Prp is a ribosomal-processing cysteine protease from Agathobacter. The site considered here consists of a helical surface, neighbouring strands and connecting loops, and the binder was a 122-residue nanobody.

Target sequence: MIQISIDNDAITIDGHSEDAPHGQSVPCEAVTVLVNTYIASLAEYKEPKYELWSGHFAIKLDLIKYLEGTILTRAFKAGLEMVAQAYPEYISMI

Starting nanobody: QVQLVESGGGLVQAGGSLRLSCAASGSISGIFLMGWYRQAPGKQRELVAVISSRGRARYADSVEGRSTISSDNAKNTVYLQLSSLKPEDTAVYYCNAKQFSGRESLSEYNYWGQGTQVTVSS

Predicted structure:
Amino acid sequence: MIQISIDNDAITIDGHSEDAPHGQSVPCEAVTVLVNTYIASLAEYKEPKYELWSGHFAIKLDLIKYLEGTILTRAFKAGLEMVAQAYPEYISMI
Amino acid sequence: QVQLVESGGGLVQAGGSLRLSCAASGSISGIFLMGWYRQAPGKQRELVAVISSRGRARYADSVEGRSTISSDNAKNTVYLQLSSLKPEDTAVYYCNAKQFSGRESLSEYNYWGQGTQVTVSS
């Protein structure tokens, strides 16, 4: 189970790809692409500060309050909500 | 898995220019950001400039207007042109590359070169 937590101060994502049955890694790949796109896009404007290791992503939103950062964050939140709705057996919004 | 080799450092007079080069080799697929950091004696390592895989450059305030970062994708090489050099620019300059590890896993790699000394005399 991948667990996604979104509040006004932070976004966190925790979970393991081995929770996907039958070697189906599509939910894990979808989350990974969203995280990677978010990090790579933020890095073009200001150096982002985040935690990223196996099964874990976290970012504090107080350092990305500038215009492009807020736009990218809204897009990222929308993407996370979409994949959670598409894969409710594997991805939970908490 | 990624090796970074810097060159182009040296001693230069204030007001002069230098061009630093960083060649990347090995398993370079998935590198999304390359750039330069510097560390002067007794100070923390600080950003100088970065360039994305899409060619978008970003600069620290201290070098904006005096530096240009560029890439030659055919050679997997990133360049930093420094001009109007000041004694405050004296530091070891390090190449950095950030690489996503894969498509299914939340992780990244962060690679550093050995550093090249830039010394600006007055």
């Amino acid at each position: 189970m991948i667990q996604i937590s979104i509040d006004n101060d932070a976004i966190t994502i925790d979970g393991h790809s081995e929770d996907a049955p039958h070697g189906q890694s599509v939910p894990c790949e979808a989350v990974t692409v969203l995280v990677n796109t978010y990090i790579a896009s933020l890095a073009e404007y200001k150096e982002p500060k985040y935690e990223l290791w196996s099964g874990h992503f976290a970012i504090k939103l107080d350092l990305i309050k500038y215009l492009e950062g807020t736009i990218l964050t809204r897009a990222f939140k929308a993407g996370l909500e979409m994949v959670a709705q598409a894969y409710p057996e594997y991805i939970s919004m908490i | 898995q990624v090796q970074l080799v810097e060159s182009g450092g040296g001693l230069v007079q204030a007001g002069g220019s230098l061009r630093l080069s960083c060649a990347a080799s090995g398993s370079i697929s998935g590198i999304f950001l390359m750039g330069w950091y510097r560390q002067a004696p007794g100070k923390q390592r600080e950003l100088v400039a970065v360039i994305s895989s899409r060619g978008r450059a970003r600069y620290a305030d201290s070098v904006e207007g005096r530096s240009t970062i560029s890439s030659d994708n055919a050679k997997n090489t990133v360049y930093l042109q420094l001009s109007s050099l000041k004694p405050e620019d004296t530091a070891v300059y390090y190449c950095n590359a950030k690489q996503f590890s894969g498509r299914e896993s939340l992780s990244e790699y962060n690679y550093w070169g050995q550093g090249t000394q830039v010394t600006v005399s007055s």

Residues are numbered sequentially along each chain, not by an antibody scheme. All structures and effects on binding were computed, and none was measured.

In the starting model, the nanobody's CDR1 lay against target Ile39, Ala40 and Ala43, and its CDR2 met target Ala43 through Glu47. CDR3 reached from target Glu29 across the helix to the strands bearing Leu52 and His56. Each mutant was made from, and compared with, the running best, initially this design.

## Mutant 1

R58N with S105L greatly reduced predicted binding. The binder's Arg58, in CDR2, had hydrogen-bonded to the backbone of target Ala43 and lain along Tyr45, Lys46 and Glu47, whereas Ser105, in CDR3, only grazed target Thr32. The mutant could not be placed reliably, so its contacts were unknown.

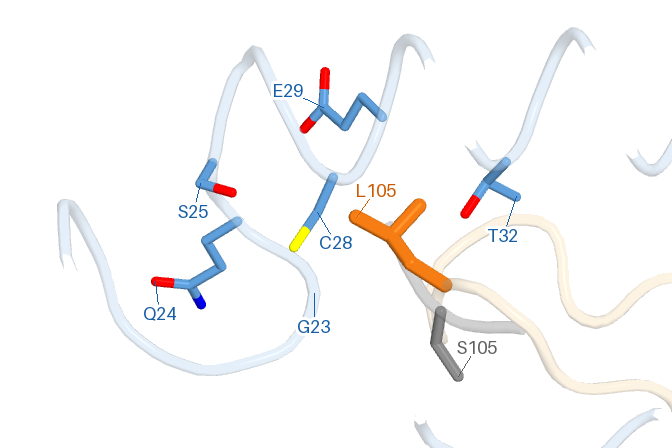
S105L near target Cys28, Glu29 and Thr32, with the old side chain gray, the new one orange and target residues blue. In every panel, a dashed line is a polar contact in that particular model; the discussion ignores those that don't recur across predictions.

## Mutant 2

The combination F32Y, S52T and R58N ranked lower. The binder's Phe32 had rested against target Ile39 and Ala40, and its Ser52 had hydrogen-bonded to target Glu44. Both changes were conservative, but they accompanied the loss of Arg58, and no dependable structure emerged to separate the effects.

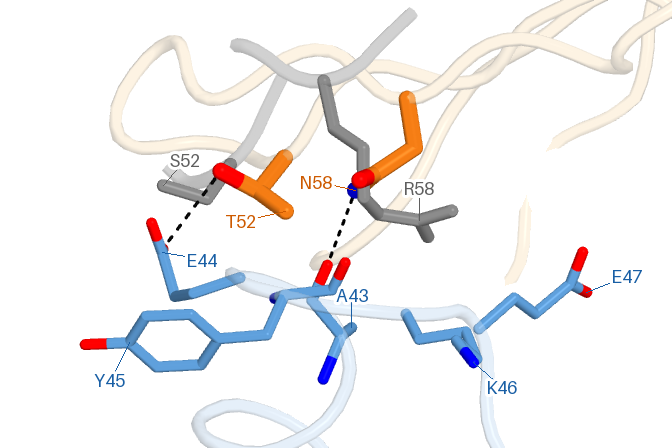
R58N and S52T beside target Ala43 through Glu47.

## Mutant 3

S105D improved predicted binding and became the running best. Where serine had hardly reached the target, aspartate formed a hydrogen bond to target Ser54, and the neighbouring binder Leu106 gained contact with target Gly55. A carboxylate extends farther than a hydroxyl and accepts hydrogen bonds well, which probably helped fasten CDR3 to this turn.

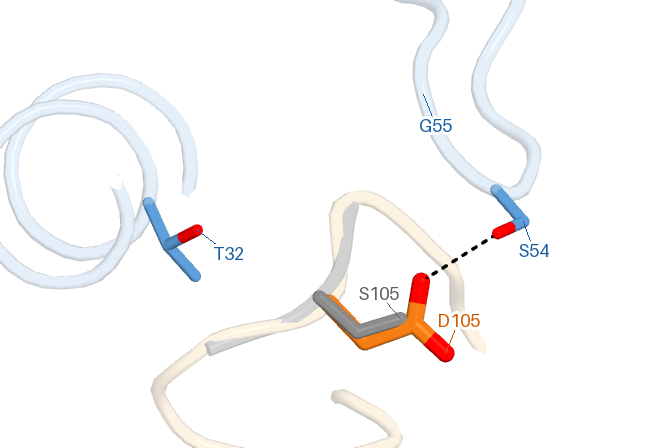
S105D with target Thr32, Ser54 and Gly55.

## Mutant 4

With R58S and E108G, predicted binding was much weaker. The binder's Glu108, in CDR3, had hydrogen-bonded to target Tyr50 and touched Leu52, which glycine has no side chain to do. Serine likewise lacks arginine's reach. Either loss could have mattered, and the modelled arrangement was too uncertain to interpret.

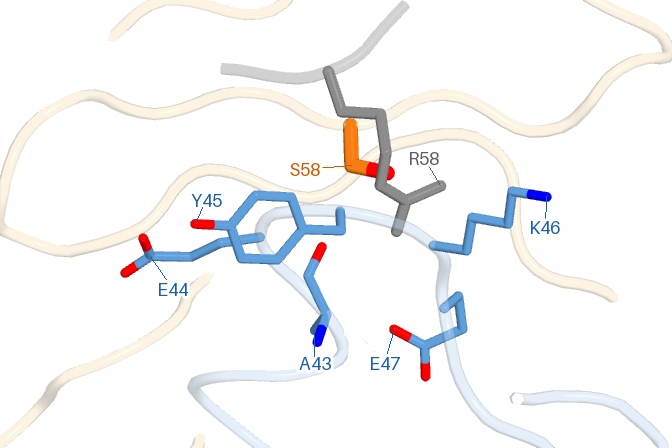
R58S alongside target Ala43 through Glu47.

## Mutant 5

Together, E104T, L106M and E108L had a negative predicted effect. In CDR3, Thr104 still touched target Glu29 without bringing a like charge close. Met106 reached target Ile13 but lacked leucine's backbone hydrogen bonds with target Trp53 and Ser54. Leu108 kept target Leu52 while losing the bond to Tyr50. The lost hydrogen bonds may have outweighed the gains.

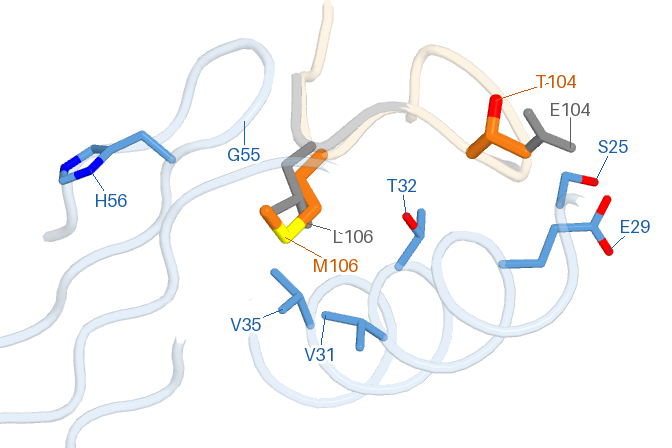
L106M and E104T with target Glu29, Thr32, Val35 and His56.

## Mutant 6

R58N alone ranked far lower. Asparagine preserved the hydrogen bond to the backbone of target Ala43 and the contact with Tyr45, but fell short of Lys46 and Glu47. The binder's Leu106 also lost target Gly55. Arginine therefore seemed to contribute through its length, and perhaps its charge, beyond that hydrogen bond. This substitution could suffice to explain mutants 1 and 2.

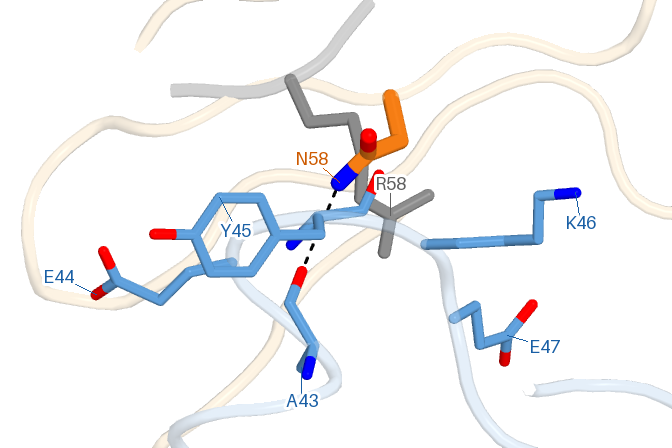
R58N next to target Ala43, Tyr45, Lys46 and Glu47.

## Mutant 7

E104D and L106F gave stronger predicted binding, and both were carried forward. The binder's Phe106 retained leucine's contacts with target Thr32, Val35, Gly55 and His56 and added Ile13, Val31, Leu52 and Phe57, although the backbone hydrogen bonds were absent. Its ring appeared to fill a largely hydrophobic pocket between helix and strands.

The binder's Asp104 touched target Cys28 and stayed near Glu29, while Asp105 gained contact with target His16 and a backbone hydrogen bond to Thr32. Binder Phe100 exchanged target Ala40 for Leu52. The pair did not reveal each substitution's share.

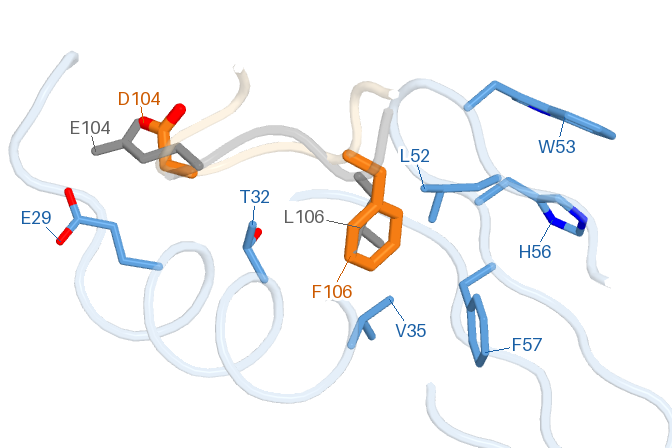
L106F and E104D among target Glu29, Thr32, Val35, Leu52, His56 and Phe57.

## Mutant 8

F32P, R56F and G102R were predicted to destabilize the complex severely, and no trustworthy arrangement was found. Proline removed the CDR1 ring from target Ile39 and Ala40, phenylalanine replaced a positive CDR2 residue beside target Glu44, and arginine added bulk to CDR3 near target Thr32 and Asn36. Any of these might have contributed.

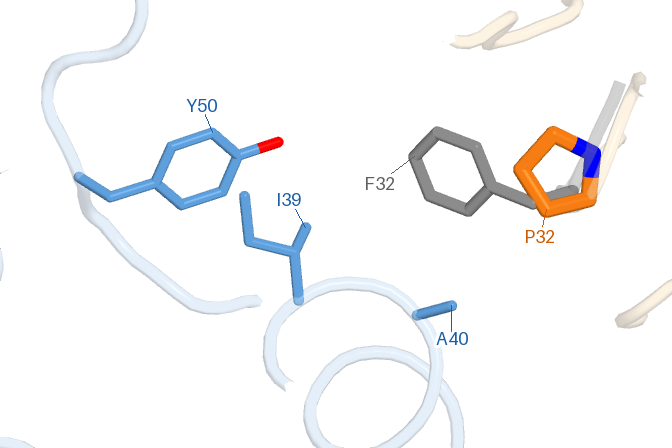
F32P, laid onto the earlier design's pose, near target Ile39, Ala40 and Tyr50.

## Mutant 9

After F100V and F106T, predicted binding fell sharply. The binder's Phe100 had covered target Asn36, Ile39 and Leu52, and Phe106 had occupied the pocket. Small, branched side chains probably could not cover the same surface, although the mutant's placement was too doubtful to show this.

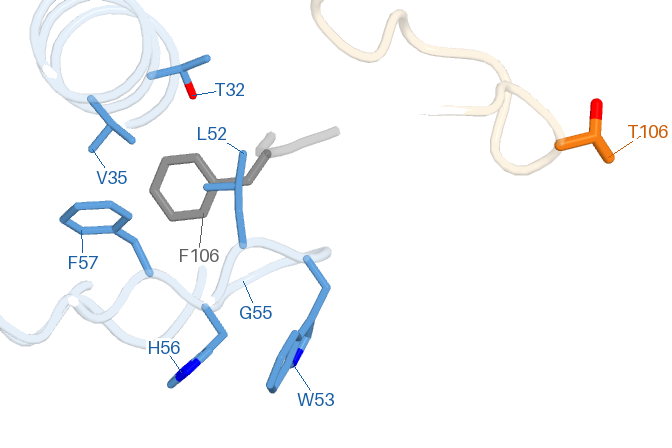
F106T, superimposed on the earlier pose, with target Val35, Leu52, His56 and Phe57.

## Mutant 10

The mutant carrying L33H, S52P and R58G ranked far lower and had no well-defined position on the target. Histidine put a polar ring where the binder's Leu33 had touched target Ala43, proline removed the hydroxyl that bonded to target Glu44, and glycine eliminated the Arg58 side chain. Their individual costs remained unknown.

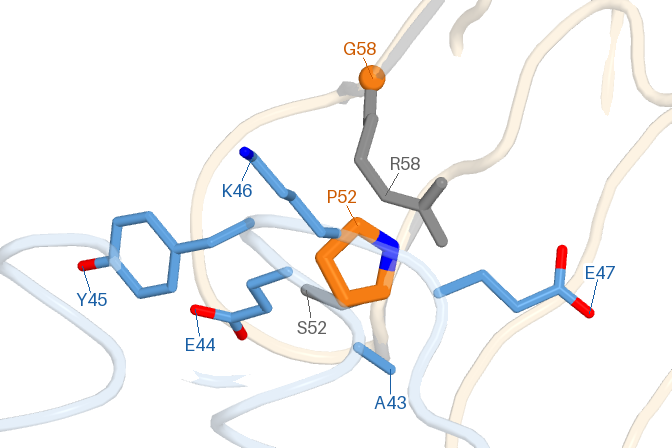
R58G and S52P, overlaid on the earlier pose, beside target Ala43 through Glu47.

## Mutant 11

D105S and F106L, both returns to starting residues, made predicted binding much weaker. The binder's Ser105 kept its backbone bond to target Thr32 but lost His16, Ser54 and Gly55. Binder Leu106 formed backbone hydrogen bonds with target Ser54 and Gly55, yet no longer reached Val31, Thr32 or Phe57. Polar anchoring and pocket filling thus declined together.

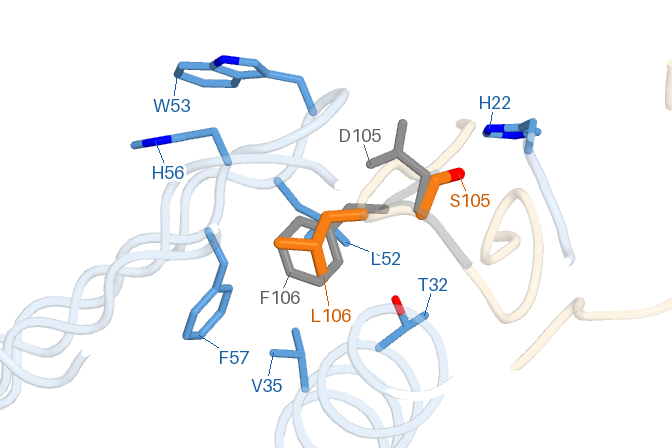
F106L and D105S with target Thr32, Val35, Leu52 and Phe57.

## Mutant 12

For F32A, R56H and R58E, the predicted effect was strongly negative. Alanine removed the binder's ring beside target Ile39 and Ala40, while CDR2 lost two arginines and gained an acid near target Glu44 and Glu47. Charge repulsion was plausible, but no reliable structure supported that explanation.

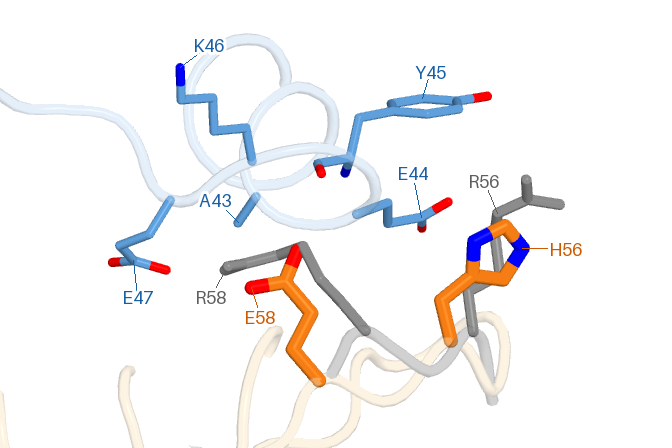
R58E and R56H near target Glu44, Tyr45 and Glu47.

## Mutant 13

The single substitution F106I greatly reduced predicted binding. Isoleucine lost target Ile13, Val31 and Leu52, and the binder's Asp105 lost target His16. A new backbone bond with target Gly55 did not compensate, nor did contacts from binder Phe100 and Ser107 to target Ala40 and Trp53, respectively. Hydrophobicity alone seemed insufficient without the ring's size and shape.

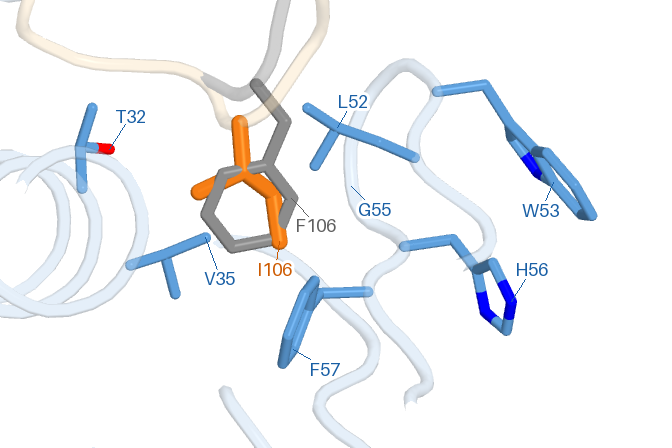
F106I surrounded by target Val35, Leu52, Gly55, His56 and Phe57.

## Mutant 14

D104L ranked far lower. Leucine kept contact with target Cys28 and removed the like charge beside Glu29, which might have looked favorable. However, contact with Glu29 disappeared, and the binder's Asp105 lost target His16 and its hydrogen bonds to Thr32 and Gly55. Aspartate at 104 may have supported the loop shape that positioned its neighbour.

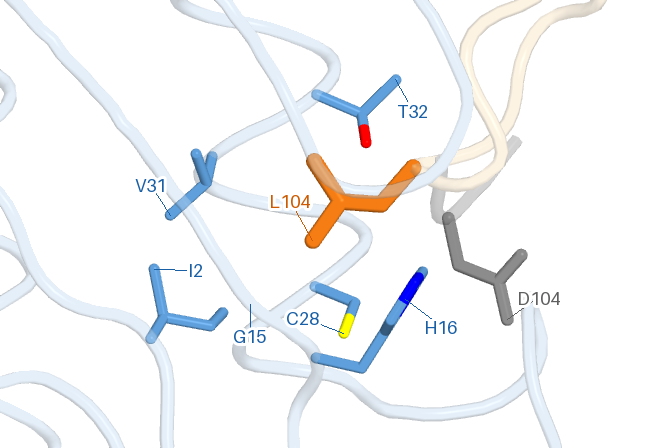
D104L, with the old binder laid onto the new pose, near target His16, Cys28 and Thr32.

## Mutant 15

F32Y, A57P and G102K were together predicted to stabilize the complex, and this mutant became the running best. The binder's Tyr32 retained target Ile39 and Ala40 and added a hydrogen bond to Tyr50. Pro57, in CDR2, had no persistent target contact, and Lys102, like glycine, only brushed target Thr32 and Asn36. Binder Phe100 lost target Leu52.

The tyrosine hydroxyl offered a plausible explanation, but it was never tested alone, and proline might have stiffened its loop. F32Y had also appeared in mutant 2, where R58N could have masked any benefit.

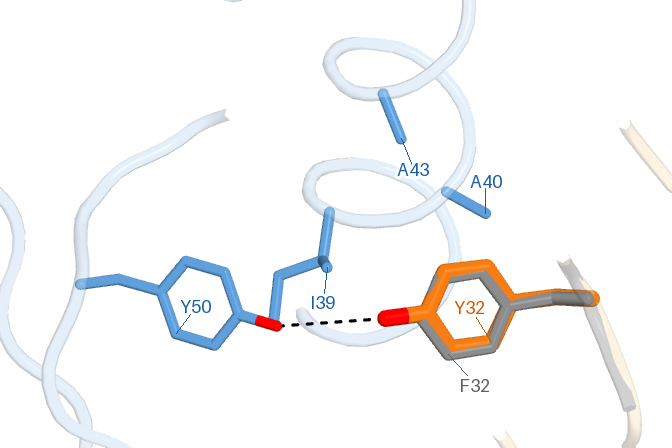
F32Y with target Ile39, Ala40, Ala43 and Tyr50.

## Mutant 16

Reverting CDR3 residues with K102G, D105S and F106L left predicted binding much weaker. Position 102 remained at the fringe of the interface. The binder's Ser105 lost the hydrogen bonds to target His16, Ser54 and Gly55, and its Leu106 missed target Ile13, Val31 and Phe57. The result echoed mutant 11.

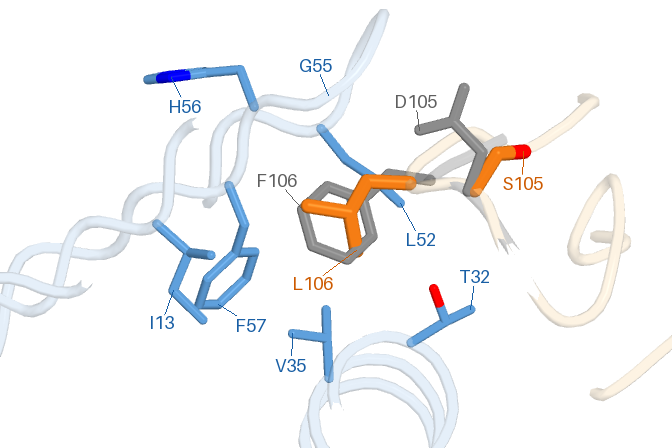
F106L and D105S among target Ile13, Val35, Leu52 and Phe57.

## Mutant 17

F106G had a large negative predicted effect, and the nanobody could no longer be positioned with any certainty. Glycine left nothing to fill the target's pocket and would also make CDR3 more flexible. Either consequence could have loosened the interface.

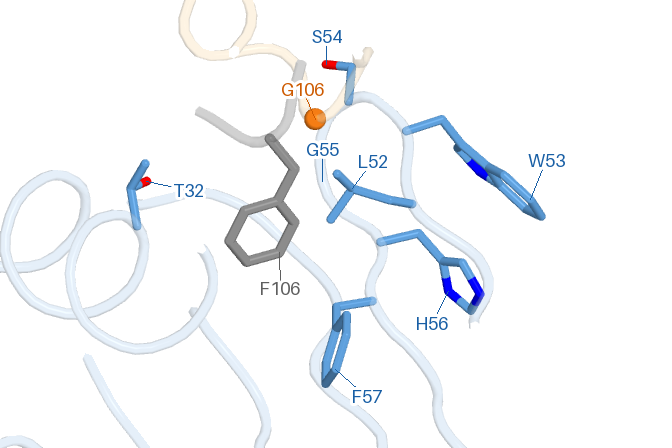
F106G, placed on the earlier pose, with target Thr32, Leu52, His56 and Phe57.

## Mutant 18

With F106A, the design again ranked far lower. Alanine merely skimmed target Leu52, Trp53 and Ser54, and the binder's Asp105 lost its hydrogen bond to target His16. Because alanine lacks glycine's unusual flexibility, the missing ring was the likelier common cause.

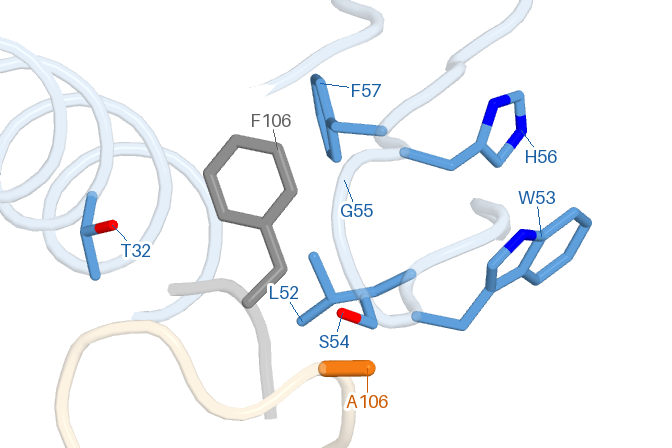
F106A beside target Leu52, Trp53 and Ser54.

## Mutant 19

R58L, D104E and F106V sharply reduced predicted binding, leaving no credible arrangement to inspect. Leucine removed the binder's arginine beside target Tyr45 and Lys46, glutamate lengthened the acid near target Glu29, and valine offered less bulk to the pocket. The loss agreed with earlier results at 58 and 106 but said little about D104E.

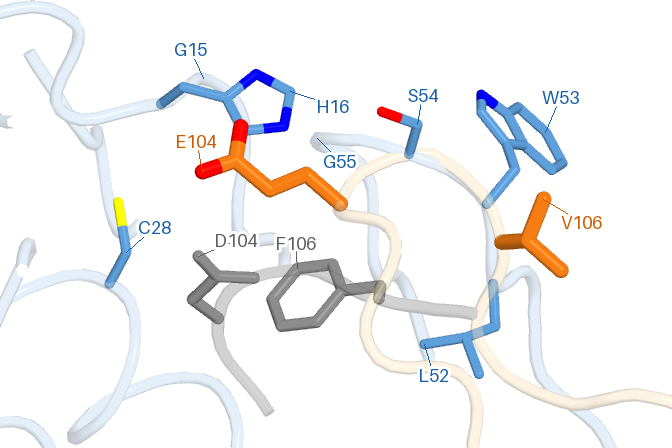
F106V and D104E, laid onto the earlier pose, with target His16, Cys28, Leu52 and Gly55.

## What the predictions favor

Mutant 15 was the overall best. It combined F32Y, A57P, G102K, E104D, S105D and L106F, ranked far higher than the start and had a confidently modelled interface.

Final nanobody: QVQLVESGGGLVQAGGSLRLSCAASGSISGIYLMGWYRQAPGKQRELVAVISSRGRPRYADSVEGRSTISSDNAKNTVYLQLSSLKPEDTAVYYCNAKQFSKRDDFSEYNYWGQGTQVTVSS

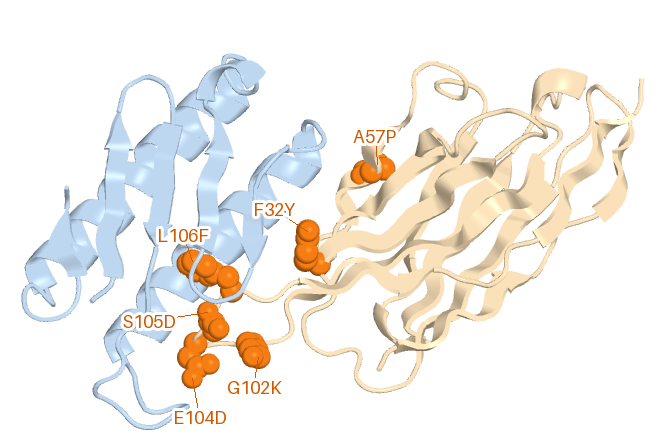
The final complex, with the target pale blue, the binder pale orange and side chains that differ from the start as orange spheres.

In CDR3, the predictions favored a large aromatic residue at 106, filling the pocket lined by target Ile13, Val31, Val35, Leu52 and Phe57. They also favored aspartate at 105, hydrogen-bonding to target His16, Ser54 and Gly55, and aspartate over leucine at 104. In CDR2, they favored the long, positive Arg58 along target Ala43, Tyr45 and Lys46.

Other contacts were present but not tested individually. The binder's Tyr32, Leu33 and Phe100 covered the target helix from Asn36 to Ala43, and its Tyr32 and Glu108 hydrogen-bonded to target Tyr50. Binder Ser52, Arg54 and Arg56 surrounded target Glu44, while binder Arg103 formed a salt bridge with target Glu29.

The changes to avoid, by these predictions, were smaller or aliphatic side chains at 106, shortening Arg58, and removing either CDR3 aspartate, even to relieve an apparent charge repulsion.